# Fitting a minibinder to a strand of 6-carboxy-5,6,7,8-tetrahydropterin synthase

An exposed β-strand poses a mixed chemical problem: its backbone needs hydrogen-bond partners, while the side chains around it can range from greasy to charged. This site on 6-carboxy-5,6,7,8-tetrahydropterin synthase, from a Deltaproteobacteria bacterium, combined such a strand with neighboring loops and a lysine-bearing helix. The binder was a miniprotein of 72 residues.

Target sequence: MPVSNEQGGKKVVKGWGVRVCLEFSAAHHIRGYDGDCSRPHGHNFKLEVEATVPTLNKIGIALDFKDLKKMTKALIDRFDHQDLNTVAPFTDINPTAETLAQYFFEELERQVAANTATANMTLKRISVWENERSAATYGQV

Starting binder: GKRYTFELPVDGEPKEFDVTVDDDGEEETTTEHEFVWVDEDGDTYTFTFILKTDENGELLEVEIWIEVRMKQ

Predicted structure:
Amino acid sequence: MPVSNEQGGKKVVKGWGVRVCLEFSAAHHIRGYDGDCSRPHGHNFKLEVEATVPTLNKIGIALDFKDLKKMTKALIDRFDHQDLNTVAPFTDINPTAETLAQYFFEELERQVAANTATANMTLKRISVWENERSAATYGQV
Amino acid sequence: GKRYTFELPVDGEPKEFDVTVDDDGEEETTTEHEFVWVDEDGDTYTFTFILKTDENGELLEVEIWIEVRMKQ
């Protein structure tokens, strides 16, 4: 559990924030819509994975970036250089920034909780950016 | 100034960061200290220490952020 200066007295560590960032390139289109987004088009998507760590330990498990990076990369590799509409689950649901963020969050949260090296991390939110100005965030905002 | 040393275990390896703050000011201050490191895989780590200190440089609060930009 994080310690805050409002609760812990003098020299209080508020907590640890960690963020893993990577990009992937993919095409998509939105089904059942007559606008410009209904035609296949591409983005260089940016993914931000934010987690918190309540404590550190001497073995380094509390800041296990290696496994978090591997999980994130493995998930994203399924979609990188793909047409998202051809990759499950987006064969059945529209691949929007919002549905991508939800899917990535739910998949990574399960994996983080199941891996002893990352189980002390709490996945807080995932942001999926379609460009420098547009993002969808799923999780604790 | 007053010096604080932070040790963070990153993937099982301790990393040390020395931060110096002003110890002869007139009020509480918040300072941000950034360190950049690139690991052997080319991933860039940015460590940010946000320190709240009193006028004598005594530490009241610290917030630590670590961002990893993976090599593409």
């Amino acid at each position: 559990m994080p310690v805050s200066n409002e609760q812990g007295g003098k020299k209080v560590v508020k907590g640890w924030g960690v963020r893993v960032c990577l990009e992937f390139s993919a095409a998509h289109h939105i089904r059942g819509y007559d606008g410009d987004c209904s035609r296949p088009h591409g983005h260089n998507f940016k993914l931000e994975v934010e987690a918190t760590v309540p404590t550190l330990n001497k073995i380094g498990i509390a800041l296990d970036f290696k496994d978090l990076k591997k999980m994130t990369k493995a998930l994203i590799d399924r979609f990188d250089h793909q047409d998202l509409n051809t990759v499950a689950p987006f064969t059945d649901i529209n691949p929007t920034a919002e549905t991508l963020a939800q899917y990535f969050f739910e998949e990574l949260e399960r994996q983080v909780a199941a891996n002893t090296a990352t189980a002390n991390m709490t996945l807080k939110r995932i942001s999926v950016w379609e460009n420098e100005r547009s993002a969808a965030t799923y999780g604790q905002v | 100034g007053k010096r604080y040393t932070f040790e963070l275990p990153v993937d099982g390896e301790p990393k040390e960061f020395d931060v110096t703050v002003d110890d002869d000011g007139e009020e509480e201050t918040t300072t941000e200290h950034e360190f950049v490191w690139v690991d052997e895989d080319g991933d860039t780590y940015t460590f940010t220490f946000i320190l709240k200190t009193d006028e004598n440089g005594e530490l009241l609060e610290v917030e630590i952020w670590i961002e990893v930009r993976m090599k593409q």

All structures and binding effects here were computed, not measured, and may be mistaken.

At the start, the binder's fifth strand paired with the target backbone between Val12 and Cys21, and binder Asp39 and Asp43 formed salt bridges with target Lys69. Each step mutated the running best and was compared with it.

## Step 1: p.Asp11Gly

Binder Asp11, in a loop, made a backbone hydrogen bond with target Leu63. It also lay against target Phe65 and Lys66 and hydrogen-bonded to their backbone, close to the like charge of Asp64.

The calculation disfavored glycine, and the starting design was kept. Gly11 only grazed target Asp64 and Lys66. Losing the hydrogen bonds probably cost more than any relief of charge repulsion returned.

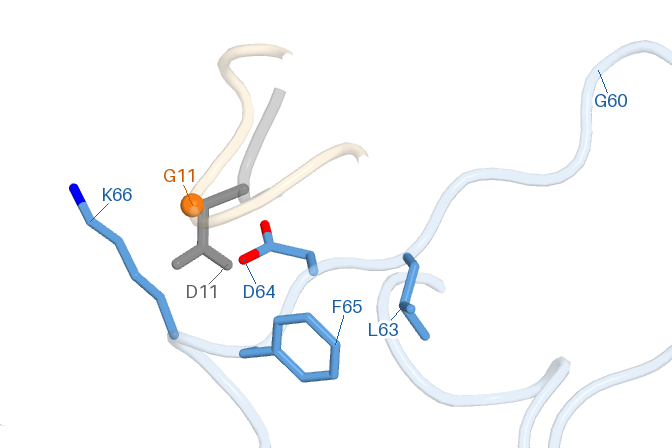
The p.Asp11Gly site, with the old side chain in gray, the new residue in orange, and target residues including Leu63, Asp64, Phe65 and Lys66 in blue. Dashes in these pictures mark polar contacts in a single prediction; the text counts only contacts that most of the models share.

## Step 2: p.Leu8Gln + p.Pro9Leu

In the binder's first strand, Leu8 rested on target Trp16 and Pro9 brushed target Leu63.

The double mutant ranked lower and was dropped. Gln8 still met target Trp16 and Leu9 reached target Ala62, but binder Asp11 lost its hydrogen bonds to target Leu63 and Phe65. A polar amide may suit the indole ring less well, or removing proline may have loosened the adjoining loop.

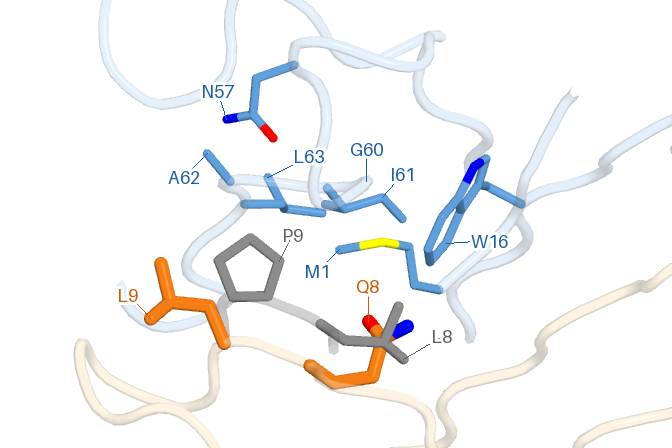
Mutations p.Leu8Gln + p.Pro9Leu with target Trp16, Ala62 and Leu63.

## Step 3: p.Leu59His

Leu59, in a binder loop, leaned on target Lys11.

Histidine ranked about the same, so leucine stayed. His59 made only glancing contact with target Lys10, while backbone hydrogen bonds appeared from binder Glu58 and Leu60 to that lysine, and from binder Pro9 to target Leu63. These may have offset the lost packing.

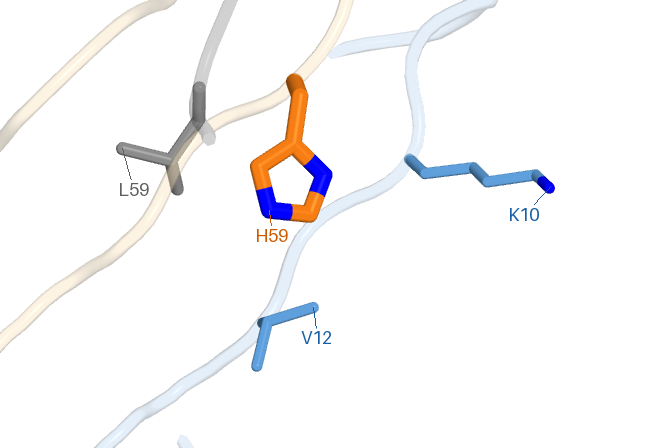
Mutation p.Leu59His near target Lys10 and Val12, with the old binder overlaid on the new pose.

## Step 4: p.Tyr4Asn + p.Val68Ile

Binder Tyr4, in the first strand, had no lasting target contact. Val68, in the binder's fifth strand, paired with the backbone of target Arg19 and Cys21 and touched Phe65.

This pair was predicted to bind better and became the running best. Ile68 kept the pairing and nestled among target Val18, Val20, Phe65 and Lys69. Asn4 stayed off the interface, though its strand gained contacts with target Met1 and Val3. Isoleucine's extra carbon plausibly filled space between the target's strand and helix, but neither mutation was tested alone.

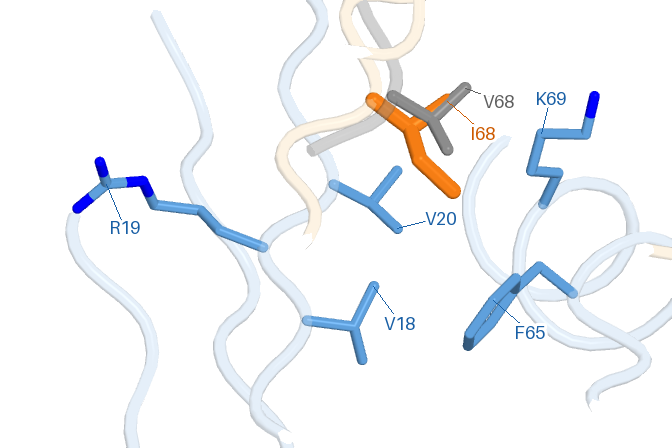
Mutation p.Val68Ile among target Val18, Val20, Phe65 and Lys69.

## Step 5: p.Glu67Gln + p.Met70Gln

Binder Glu67, in the fifth strand, formed a salt bridge with target Arg19 and touched Cys21. In the following loop, Met70 lay against target Val20, Leu22, Lys69 and Lys73.

The result was a poorer predicted binder and was discarded. Gln67 lost the salt bridge. Gln70 kept its backbone bond to target Cys21 but packed only against Leu22. Neutralizing a charge and putting an amide on a nonpolar patch could both have contributed.

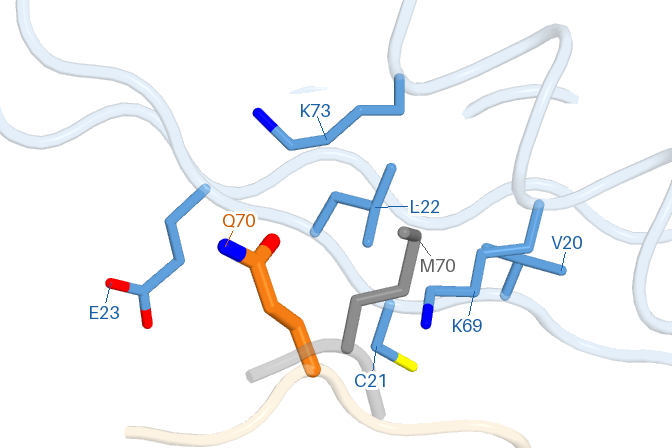
Mutation p.Met70Gln with target Val20, Leu22, Lys69 and Lys73.

## Step 6: p.Glu7Leu

Glu7, in the binder's first strand, made backbone hydrogen bonds with target Met1 and Val3 and touched Pro2.

Predicted binding was essentially unchanged, and the mutation was not kept. Leu7 merely skimmed target Pro2 and Val3, suggesting that the bonds to the target's N-terminus counted for little.

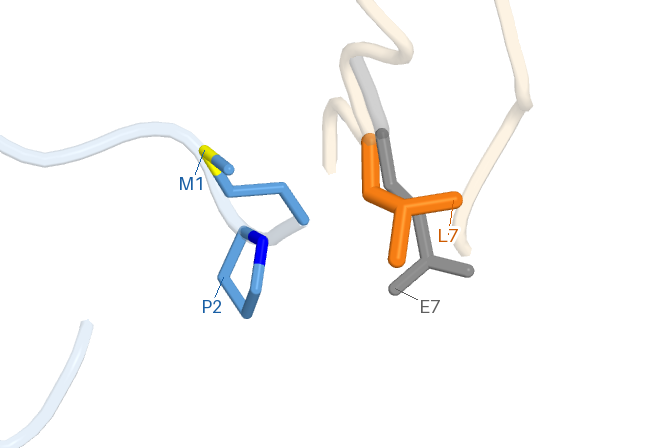
Mutation p.Glu7Leu beside target Met1 and Pro2.

## Step 7: p.Gly12Leu + p.Gln72Arg

Binder loop residue Gly12 had no consistent target partner. The binder's terminal Gln72 rested on target Leu22 and Glu23, hydrogen-bonding to the latter's backbone.

This variant ranked far lower and was rejected. The binder shifted on the target, and Arg72 formed salt bridges with target Asp77 and Asp80 while approaching the positive Lys73. Leu12 found no steady partner. Arginine may have drawn the binder out of position, or leucine may have strained the loop carrying binder Asp11.

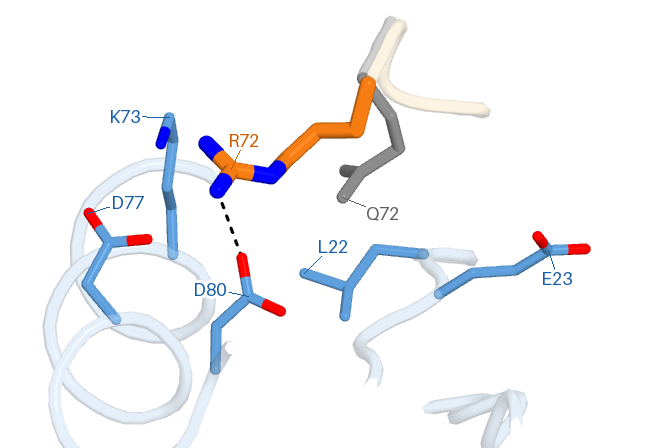
Mutation p.Gln72Arg with target Leu22, Glu23, Lys73, Asp77 and Asp80.

## Step 8: p.Asp54Asn + p.Trp65Tyr

Asp54, in a binder loop, formed a salt bridge with target Lys10. Binder Trp65, in the fifth strand, covered target Gly17.

The calculation had no clear preference, so the running best stood. Asn54 gave up the bridge, while Tyr65 still covered the glycine. A smaller aromatic ring apparently sufficed, though new packing on target Val12 and Lys14 may have masked a cost.

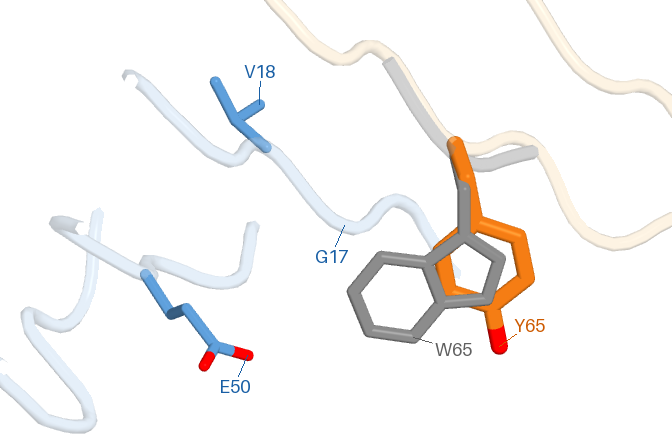
Mutation p.Trp65Tyr with target Gly17, Val18 and Glu50.

## Step 9: p.Asp11Arg + p.Gln72His

Binder Asp11 still hydrogen-bonded to the backbone of target Leu63, Phe65 and Lys66, and binder Gln72 to that of target Glu23.

Inferior by the score, the pair was set aside. Arg11 had no stable contact, whereas His72 kept the bond to target Glu23 and added one to Asp80. Given step 1, losing aspartate was the likelier cause, since arginine's side chain cannot accept hydrogen bonds from backbone amides.

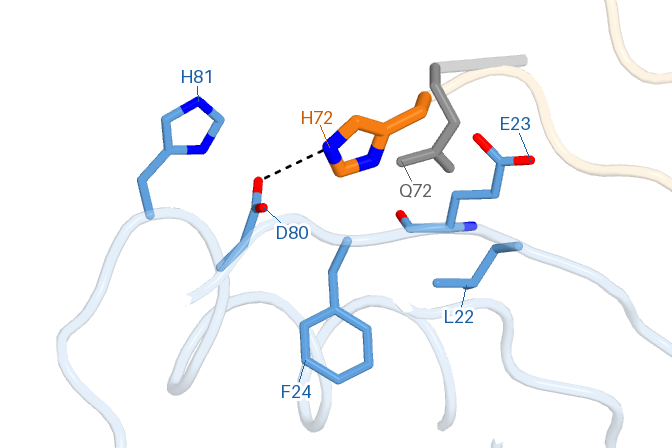
Mutation p.Gln72His with target Leu22, Glu23 and Asp80.

## Step 10: p.Ile66Lys + p.Ile68Trp

Both binder isoleucines sat in the pairing strand. Ile66 touched target Trp16 and Phe65, and Ile68 touched target Val18, Val20, Phe65 and Lys69.

The variant ranked roughly level and was not adopted. Lys66 kept the packing, presumably through its hydrocarbon stem, and hydrogen-bonded to the backbone of target Leu63, which binder Asp11 released. Trp68 left target Val18 but reached Leu22 and Lys73. Strand pairing survived, and gains and losses may have canceled.

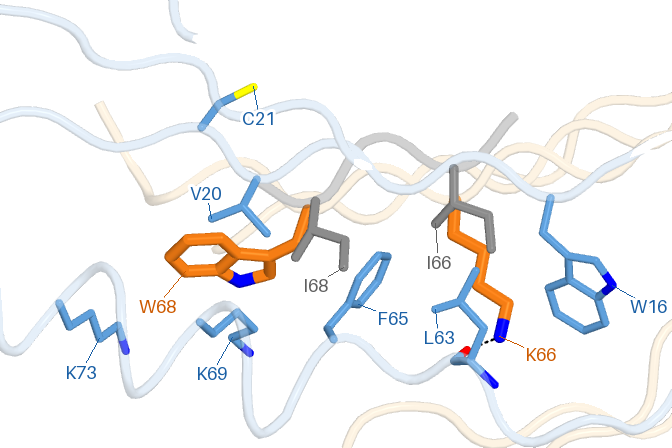
Mutations p.Ile66Lys + p.Ile68Trp with target Trp16, Val20, Leu63, Phe65 and Lys73.

## Step 11: p.Glu61Val

Glu61, in the binder's fifth strand, lay alongside target Lys14.

Valine was neither favored nor disfavored, and glutamate remained. Val61 touched the same lysine, so this contact did not appear to require a negative charge.

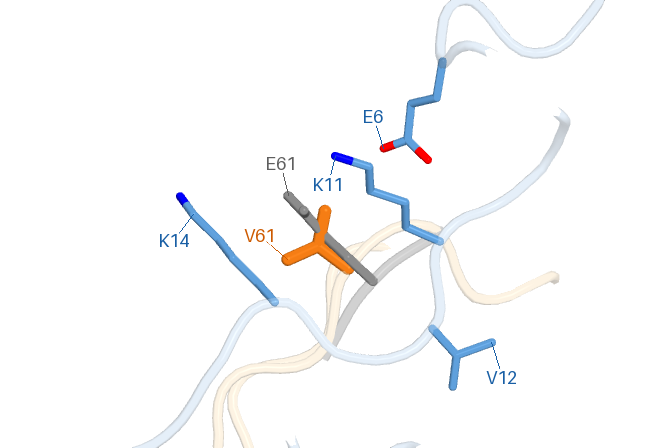
Mutation p.Glu61Val near target Lys11, Val12 and Lys14.

## Step 12: p.Gln72Lys

This mutation replaced only the binder's terminal glutamine, which contacted target Leu22 and Glu23.

Lysine was predicted to bind about equally well and was not carried forward. It lay against target Glu23 and hydrogen-bonded to Ser25. Positive charge at this position therefore seemed insufficient to explain step 7.

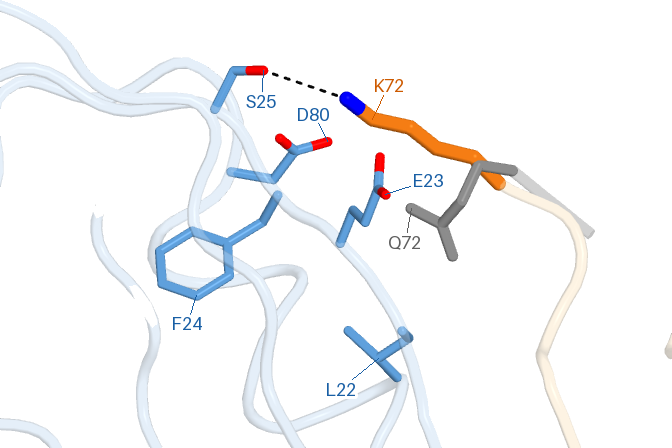
Mutation p.Gln72Lys with target Leu22, Glu23 and Ser25.

## Step 13: p.Phe6Ile + p.Leu59Ile

Binder Phe6, in the first strand, touched target Val3, and binder loop residue Leu59 touched target Lys11.

The calculation favored this pair, making it the running best. Ile6 had no persistent contact, and its strand let go of target Met1 and Val3. Ile59 stayed on target Lys11, and binder Ile66 gained contact with target Val18. These contacts did not clearly explain the gain or show which mutation produced it.

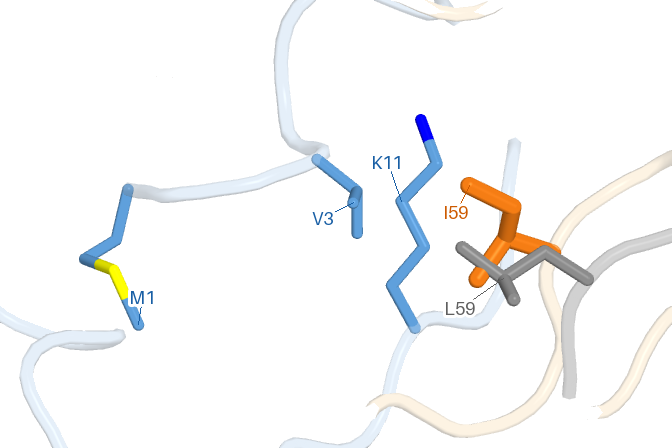
Mutation p.Leu59Ile with target Met1, Val3 and Lys11.

## Step 14: p.Lys2Arg

Lys2, in the binder's first strand, made no regular contact with the target.

The ranking hardly moved, and lysine was retained. Arg2 likewise found no partner, and a swap that preserved charge outside the interface probably had little to alter.

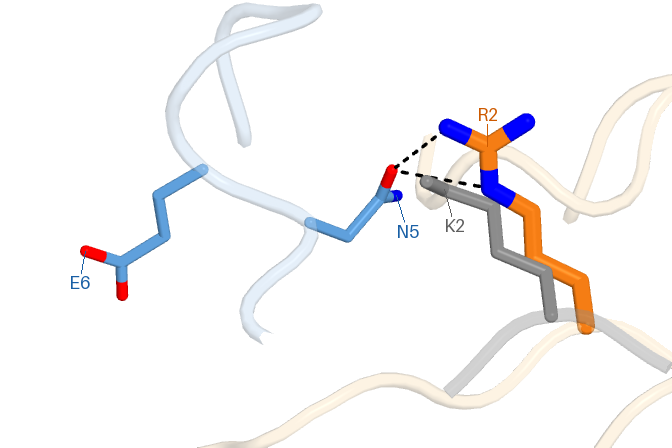
Mutation p.Lys2Arg with target Asn5 and Glu6.

## Step 15: p.Asp11Asn

Binder Asp11 held the backbone of target Leu63, Phe65 and Lys66, still near the negative Asp64.

Asparagine proved comparable by the score, leaving the running best unchanged. Asn11 kept the bonds to target Leu63 and Phe65 and the packing on Lys66. Set beside glycine and arginine, this suggested that a short hydrogen-bond acceptor mattered more than negative charge.

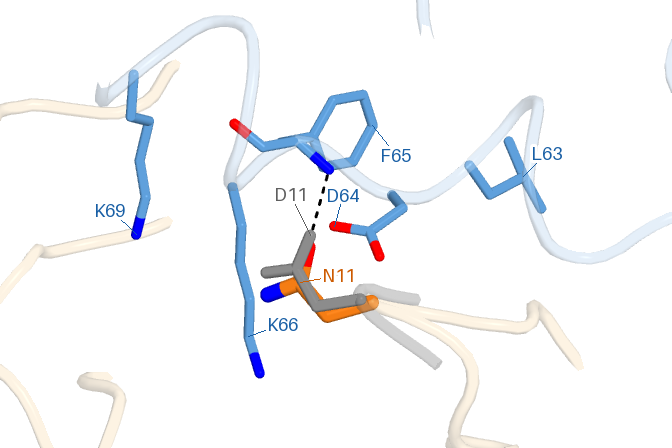
Mutation p.Asp11Asn with target Leu63, Asp64, Phe65 and Lys66.

## Step 16: p.Ile64Gly

Ile64, in the binder's fifth strand, paired with the backbone of target Gly15 and Gly17 and pressed against Trp16.

The glycine variant ranked higher and became the running best. Gly64 kept only the bond to target Gly17, and binder Ile66 lost target Val18, but binder Phe49 now met target Trp16. Removing the side chain may have let the two aromatic rings meet, outweighing glycine's usual cost in a strand.

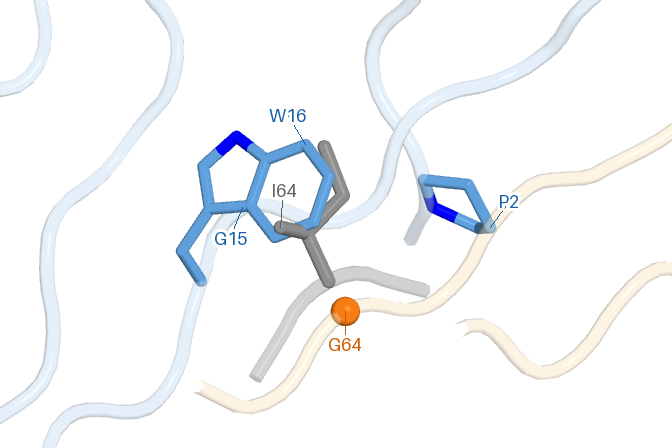
Mutation p.Ile64Gly with target Pro2, Gly15 and Trp16.

## What this target wants from a binder

The overall best design came from step 16 and carried p.Tyr4Asn + p.Phe6Ile + p.Leu59Ile + p.Ile64Gly + p.Val68Ile. It ranked far higher than the start, and its interface was predicted with confidence.

Final binder: GKRNTIELPVDGEPKEFDVTVDDDGEEETTTEHEFVWVDEDGDTYTFTFILKTDENGEILEVEGWIEIRMKQ

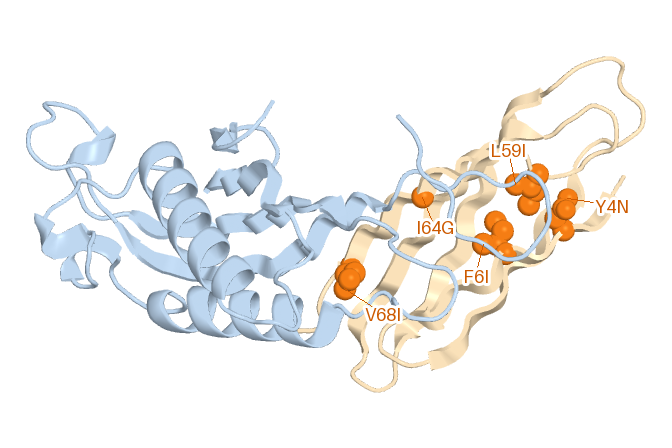
The final complex, with the target pale blue, the binder pale orange, and side chains that differ from the start as orange spheres.

The predictions favored a binder strand whose positions 62, 64, 66 and 68 paired with the backbone of target Val12, Gly17, Arg19 and Cys21. Nonpolar side chains at binder positions 66, 68 and 70 covered the patch around target Val18, Val20, Leu22 and Phe65, although lysine at 66 with tryptophan at 68 was tolerated. Glycine was preferred to isoleucine at binder position 64, with binder Leu8 and Phe49 contacting target Trp16.

Around this core, the calculation favored aspartate or asparagine at binder position 11 and accepted glutamine or lysine at 72. Acidic binder residues faced target Lys14, Arg19 and Lys69, though the charge facing Lys14 seemed dispensable.

The predictions argued against glycine at binder position 11. Less certainly, because the mutations came in pairs, they also argued against arginine there, glutamine at 8, 67 or 70, and leucine at 9. The strongest warning was p.Gly12Leu + p.Gln72Arg, whose new salt bridges came with a shifted pose and far poorer predicted binding.